Client: The target is a protein from Alphaproteobacteria, annotated as calpastatin, possibly just one domain of it. The binder is an 83-residue minibinder.

Target sequence: MSDDDPFDLRRFVEAQAPVIETAMAELAAGRKRTHWMWFVFPQLEGLGSSAMAKRYAIGSAAEARAFLVHEVLGERLRACTRLVVAAERPLAEIFGAPDDLKFKSSMTLFAEAAPRETLFAEAIARCCGGARDTATLRRLAQ

Starting binder: MSRYERIFLIEEALEDMVEKFLEEYLGIEERVELFSKFFSYLWDEFMEKLDYGEDLRVIIREIKNISDEELEEMFDKAEEELR

Here is the predicted structure of the unmutated complex.
């Protein structure tokens, strides 16, 4: 019997469904205005303590890879990432604090999980000054 | 404590309060869109307090002590502006 969702990625699909069009429109305009960061640019577990942070945390590199190959979530993450890169604005202007740091953390996670894919490393180089998030790297190393 | 650390703590307190209000007080099951918009409505107020120089502990206490009745009034205003 197949279990098509061993990481419960459905939680991201359901959270995104009512807001993803709004999120993409805000990114295309170069300014985030509403709250969707935790489930659009997810971070590795352990970086936040709220119920929202815990519910939408990615628990492992394996979950991050599953997110990237997911037929809906993977393409959404790539599209949203490309919008941020294309804005050519400082992350502080697009996201504000603290979401600018959440973007860096998320890009670090996915760059580490999928090292052959260049988009997330490009986002780090162009949007984050080439610096990866050390808290994410430390947690991935165990 | 850095400014980013203070902002992060405020964000987490607001997230928990809004989620509790929507789920426990209003009983709303499909709450993500409402959460996003209501959180954003409140966020600007508390960021203004931080920028004005209000103490972090006072801001967190204010967030935790907003009554459900006050939250409902704010929610009604936010819905009116969002419609």
């Amino acid at each position: 019997m197949s279990d098509d969702d061993p990481f419960d990625l459905r939680r991201f699909v359901e959270a995104q469904a009512p807001v993803i069009e709004t999120a993409m429109a805000e990114l295309a305009a170069g300014r985030k205005r509403t709250h969707w960061m935790w489930f659009v640019f997810p971070q590795l577990e352990g970086l936040g303590s709220s119920a929202m942070a815990k519910r939408y945390a990615i628990g492992s590199a394996a979950e991050a890879r599953a997110f990237l190959v997911h037929e809906v979530l993977g393409e959404r993450l790539r599209a949203c990432t490309r919008l941020v890169v294309a804005a050519e604005r400082p992350l502080a202007e697009i996201f504000g604090a603290p979401d600018d740091l959440k973007f860096k953390s998320s890009m670090t996670l996915f760059a580490e999980a999928a090292p052959r894919e260049t988009l997330f490393a490009e986002a780090i180089a162009r949007c984050c000054g080439g610096a990866r998030d050390t808290a994410t790297l430390r947690r991935l190393a165990q | 404590m850095s400014r980013y650390e203070r902002i992060f703590l405020i964000e987490e307190a607001l997230e928990d309060m809004v989620e509790k209000f929507l789920e426990e007080y209003l009983g709303i099951e499909e709450r993500v869109e409402l959460f996003s918009k209501f959180f954003s409505y409140l966020w600007d107020e508390f960021m203004e307090k931080l920028d004005y120089g209000e103490d972090l502990r006072v801001i967190i206490r204010e967030i935790k002590n907003i009554s459900d009745e006050e939250l409902e009034e704010m929610f009604d205003k936010a819905e009116e502006e969002l419609r």

What is the site like?

Consultant: It mixes helices and loops. The binder's first helix runs past the target's Ala97 to Lys102 stretch, Trp38 and the Gly48 to Ser50 loop. Its second helix lies against the target's His35, Met52 and a patch around Pro18. All structures and binding outcomes here are computed, not measured.

Client: The first candidate is F35W. The binder's Phe35, in the second helix, rests against the target's His35 and Met52. Does this substitution disrupt predicted association?

Consultant: No, predicted association is about the same. Tryptophan keeps Met52 but loses His35, so the larger ring seems to offer no net gain here. The starting design remains the running best.

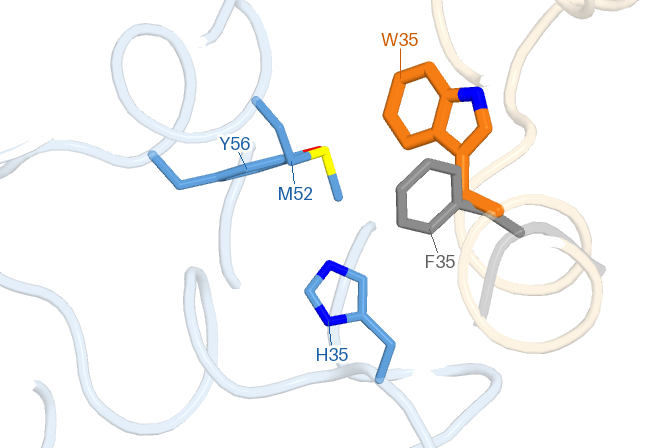
F35W beside the target's His35, Met52 and Tyr56, with the old side chain gray, the new one orange and target residues blue. The close-ups each come from a single predicted structure, whose polar contacts are dashed; the description keeps to bonds found in a majority of the models.

Client: The binder's Trp43, in the same helix, only grazes the target's Ala97 and Pro98. Could W43V cost some grip in the model?

Consultant: Yes, the predicted grip loosens, and the model finds no reliable placement for the binder. Such light contact hardly explains that. The large ring may support the binder's own fold, and valine is also less suited to helices.

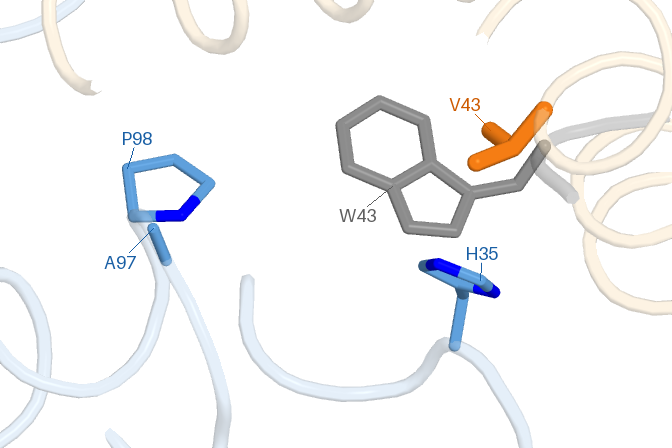
W43V with the target's His35, Ala97 and Pro98.

Client: In the first helix, the binder's Glu15 hydrogen-bonds to the target's His35, Trp38 and Ser50. Is the E15F variant predicted to bind more tightly or more loosely than the running best?

Consultant: Far more loosely, by prediction, with no dependable bound arrangement. Phenylalanine cannot make those hydrogen bonds, and probably forces a bulky ring among polar groups that need a partner.

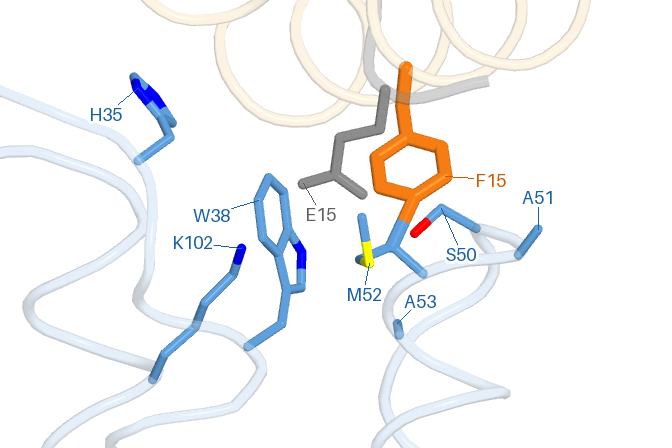
E15F amid target residues including His35, Trp38 and Ser50.

Client: One turn back, the binder's Glu11 touches the target's Pro98 and forms a salt bridge with Lys102, close to the like-charged Asp99. Is E11V predicted to bind weaker or stronger?

Consultant: Much weaker, the model predicts, and the complex becomes uncertain. Valine removes any repulsion from Asp99, but the bridge it sacrifices appears to matter more.

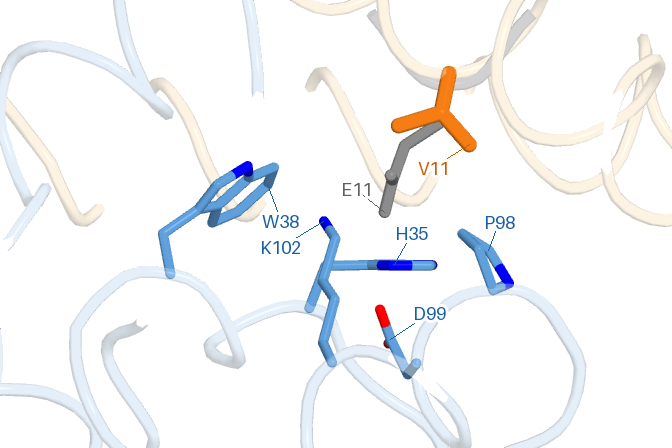
E11V near the target's Pro98, Asp99 and Lys102.

Client: Does E11A, replacing that same bridging glutamate with alanine, disrupt the modelled association?

Consultant: Yes, severely in the prediction, again without a trustworthy placement. Alanine is small and favors helices, so valine's branching is unlikely to be the whole problem. The missing carboxylate is the common factor.

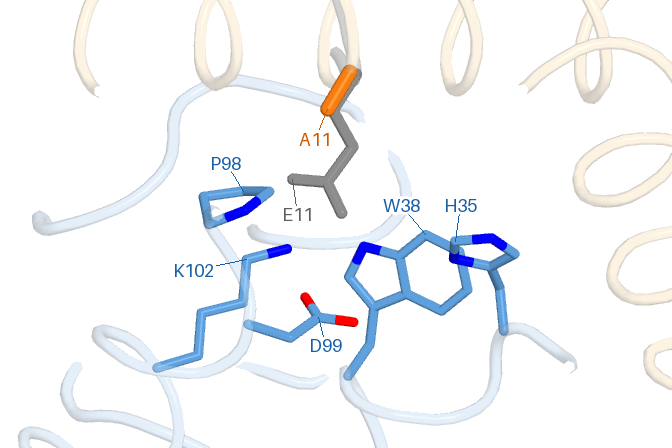
E11A near the target's Pro98, Asp99 and Lys102.

Client: The binder's Ile7, in the first helix, sits against the target's Ala97 and Pro98. Could I7L cost some of the computed grip?

Consultant: No, the predicted grip tightens greatly, and I7L is carried forward as the running best. Leucine touches the same residues. Elsewhere, the binder's Ser36 gains a backbone-to-backbone hydrogen bond with the target's His35, while the binder's Glu12 loses a bond to the backbone of the target's Ser49. These shifts don't clearly explain so large a gain. Leucine may fit this nonpolar surface better or steady the helix.

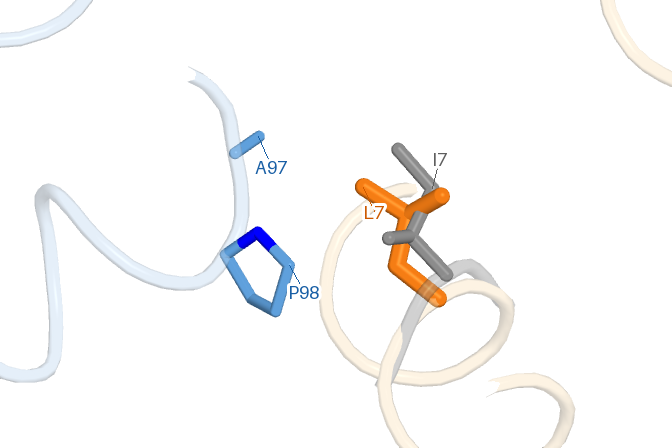
I7L with the target's Ala97 and Pro98.

Client: Next door, the binder's Phe8 now lies against the target's Pro98, Leu101 and Lys102. Is predicted binding tighter or looser with F8E?

Consultant: Far looser, the model predicts. Glutamate retains only Pro98. The second helix picks up some packing, but the binder's Glu15, Phe35 and Ser36 each lose an interaction with the target's His35. Even with a lysine nearby, a charge seems a poor replacement for broad nonpolar cover.

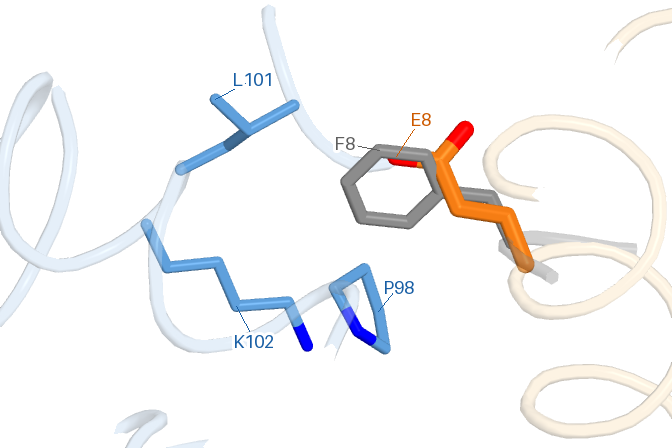
F8E with the target's Pro98, Leu101 and Lys102.

Client: The binder's Phe35 still touches the target's His35 and Met52. With Leu7 in place, would F35W be expected to bind weaker or stronger?

Consultant: Stronger, by prediction, so I7L/F35W becomes the running best. This time tryptophan holds both partners, and the binder's Glu15 trades packing against Met52 for packing against His35. The binder may now sit in a way that accommodates the wider ring. A substitution that looks neutral in one background can help in another.

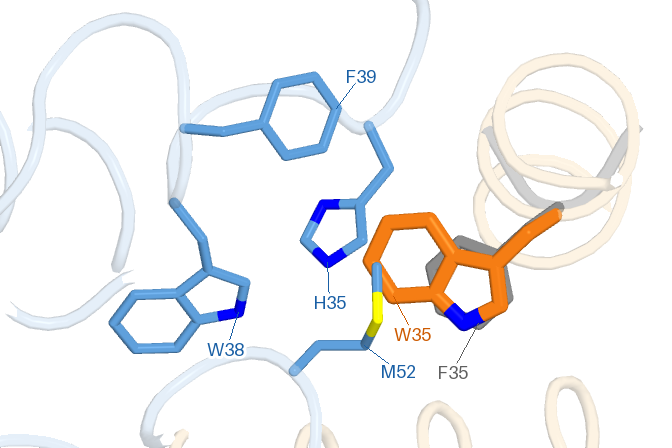
F35W with the target's His35, Trp38, Phe39 and Met52.

Client: The binder's Glu11 still pairs with the target's Lys102, beside Asp99. Does E11D disrupt association in the model?

Consultant: Yes, predicted association is badly disrupted, and no convincing complex emerges. Aspartate keeps the charge but is one carbon shorter, which suggests that reach matters too.

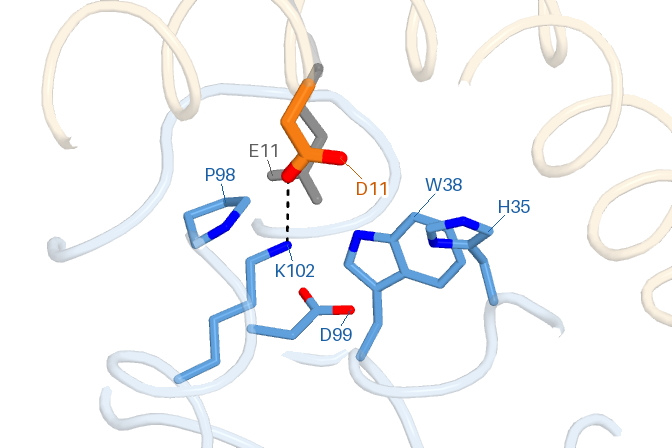
E11D near the target's Pro98, Asp99 and Lys102.

Client: In the running best, the binder's Phe8 contacts the target's Pro98 and Leu101. Could F8V cost some predicted grip?

Consultant: Yes, the computed grip loosens. Valine reaches Pro98 but not Leu101, and the binder's Glu12 regaining its bond to the target's Ser49 backbone doesn't compensate. Taken with F8E, this suggests the position needs size as well as nonpolar character.

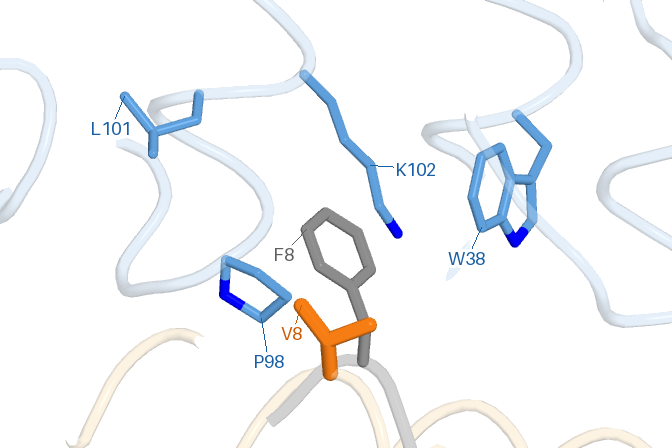
F8V with the target's Trp38, Pro98, Leu101 and Lys102.

Client: The binder's Glu12 currently leans on the target's Ser49 and Ser50 without hydrogen bonding. Is E12D expected to bind more tightly or more loosely?

Consultant: More tightly, by prediction, making I7L/E12D/F35W the running best. Aspartate hydrogen-bonds to the backbone of both serines and to the Ser49 side chain, as glutamate did in the starting design. The binder's Phe8 also gains contact with the target's Trp38 and Leu47. The shorter side chain probably places its carboxylate more readily against this loop.

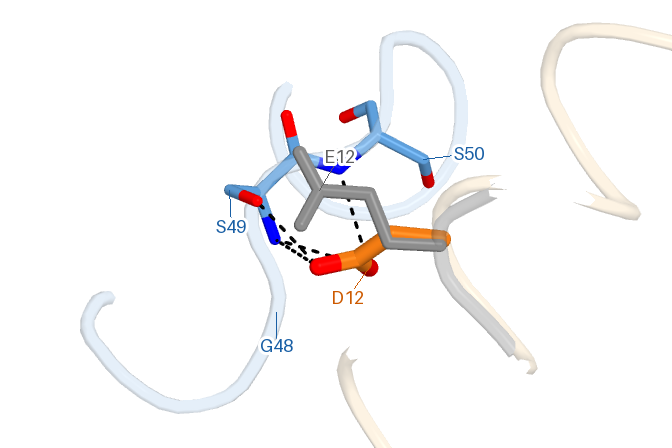
E12D with the target's Gly48, Ser49 and Ser50.

Client: Near the start of the first helix, the binder's Tyr4 covers the target's Ala97, Pro98, Asp100 and Leu101, and hydrogen-bonds to Asp100. Is Y4R predicted to bind weaker or stronger?

Consultant: Much weaker, the model expects. Arginine keeps only Leu101 and makes no salt bridge with Asp100. The binder's Phe8, Asp12 and Val32 lose contacts too, so the tyrosine ring may help seat the whole binder.

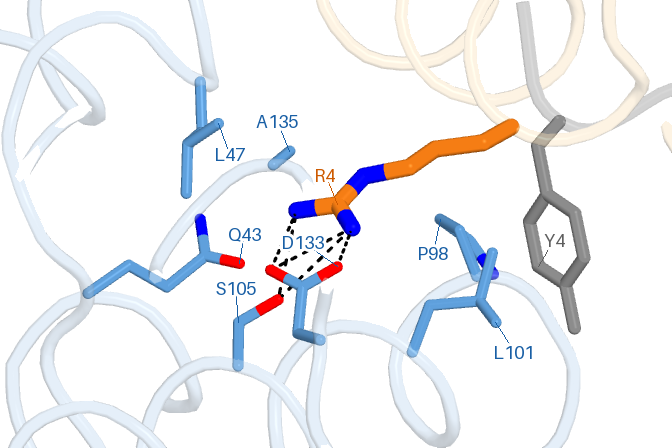
Y4R among target residues including Leu47, Pro98 and Leu101.

Client: The binder's Asp44, in the second helix, has no lasting contact with the target. Does D44E disrupt the computed association?

Consultant: No, predicted association is essentially unaffected, and the running best keeps Asp44. Glutamate makes no consistent contact either, which likely explains the result, although the binder's Asp12 newly touches the target's Gly48.

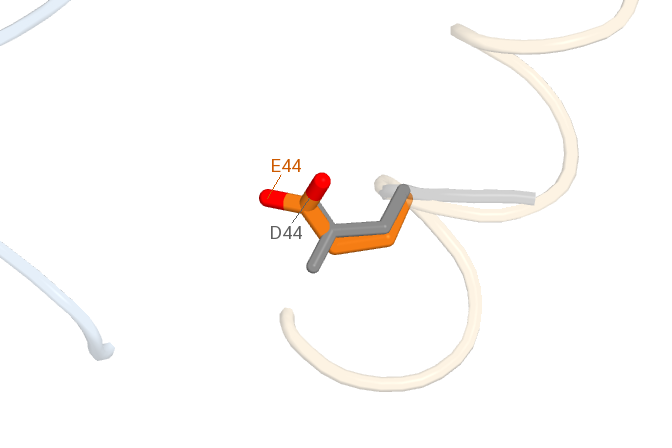
D44E, with no target residue close enough to be drawn.

Client: Back at the binder's Tyr4, which spans the target's Ala97, Pro98, Asp100 and Leu101, could Y4D cost some of the modelled grip?

Consultant: Yes, the predicted grip loosens sharply. Only Leu101 stays in contact, and the binder's Phe8 loses the target's Trp38. Since both charges fare badly here, losing the ring and its hydroxyl is a likelier cause than repulsion from Asp100 alone.

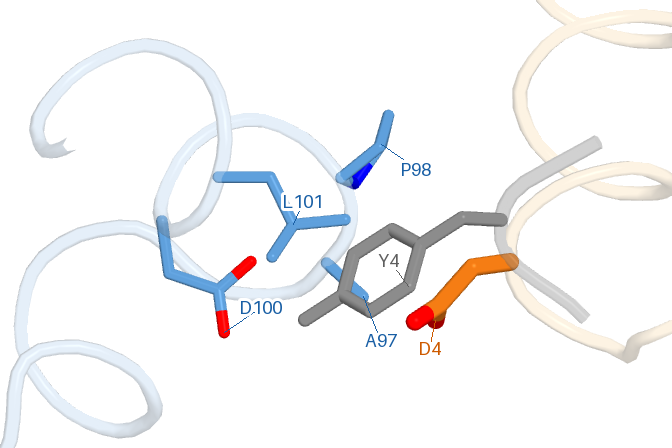
Y4D with the target's Ala97, Pro98, Asp100 and Leu101.

Client: What about E11H, at the binder's salt bridge to the target's Lys102: is predicted binding tighter or looser?

Consultant: Far looser in the prediction, with no reliable docking arrangement. Histidine can hydrogen-bond but lacks the negative charge. Every replacement here points to a need for glutamate's charge and length together.

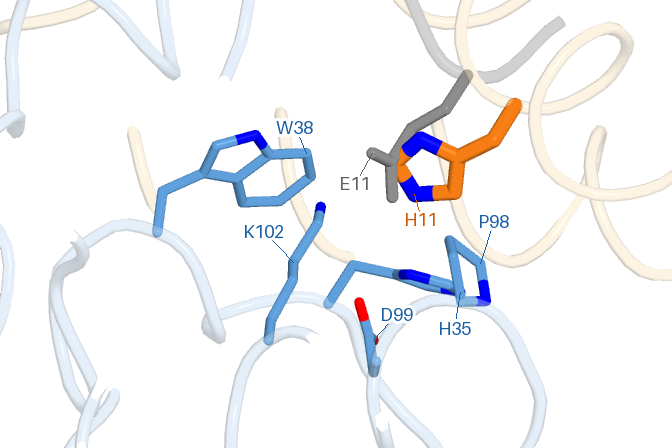
E11H near the target's Pro98, Asp99 and Lys102.

Client: The binder's Glu33, in the second helix, rests on the target's Val19. Would E33K be expected to bind weaker or stronger?

Consultant: Much weaker, according to the prediction. Lysine just brushes Pro18 and Val19, and the binder's Ser36 stops packing against the target's His35. No salt bridge with the target is lost, so the contacts don't fully account for the size of the drop.

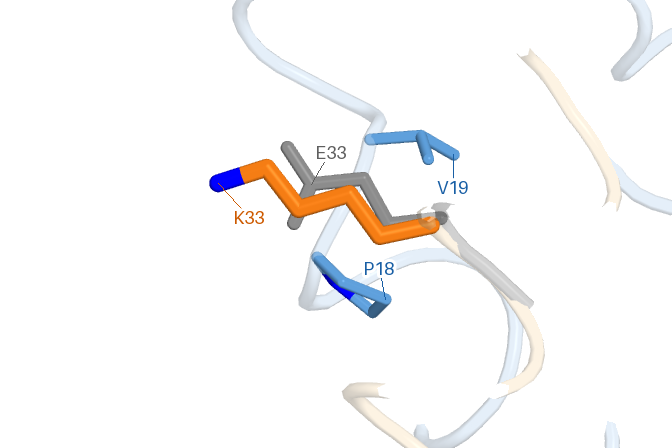
E33K with the target's Pro18 and Val19.

Client: Which design comes out best overall?

Consultant: I7L/E12D/F35W, with a confidently modelled interface and far better predicted binding than the start.

Final binder: MSRYERLFLIEDALEDMVEKFLEEYLGIEERVELWSKFFSYLWDEFMEKLDYGEDLRVIIREIKNISDEELEEMFDKAEEELR

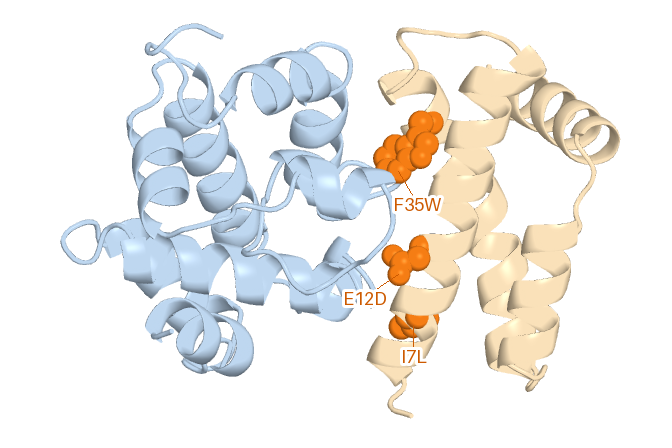
The final complex, with the target pale blue, the binder pale orange and side chains that differ from the start as orange spheres.

Client: What does this target want from a binder?

Consultant: The predictions favor a first helix combining nonpolar cover with well-placed acids. The binder's Tyr4, Leu7 and Phe8 surround the target's Pro98, with aromatic rings preferred at 4 and 8, and leucine over isoleucine at 7. Each acid has its own job: the binder's Glu11 reaches the target's Lys102, the shorter Asp12 fits Ser49 and Ser50, and Glu15 bonds to His35, Trp38 and Ser50.

On the second helix, they favor Trp35 against the target's His35 and Met52, at least once Leu7 is present, and keeping the binder's Glu33 and Trp43. Position 44 accepts either acid. They argue against charges at 4 or 8, valine at 8 or 43, shortening or neutralizing Glu11, phenylalanine at 15 and lysine at 33.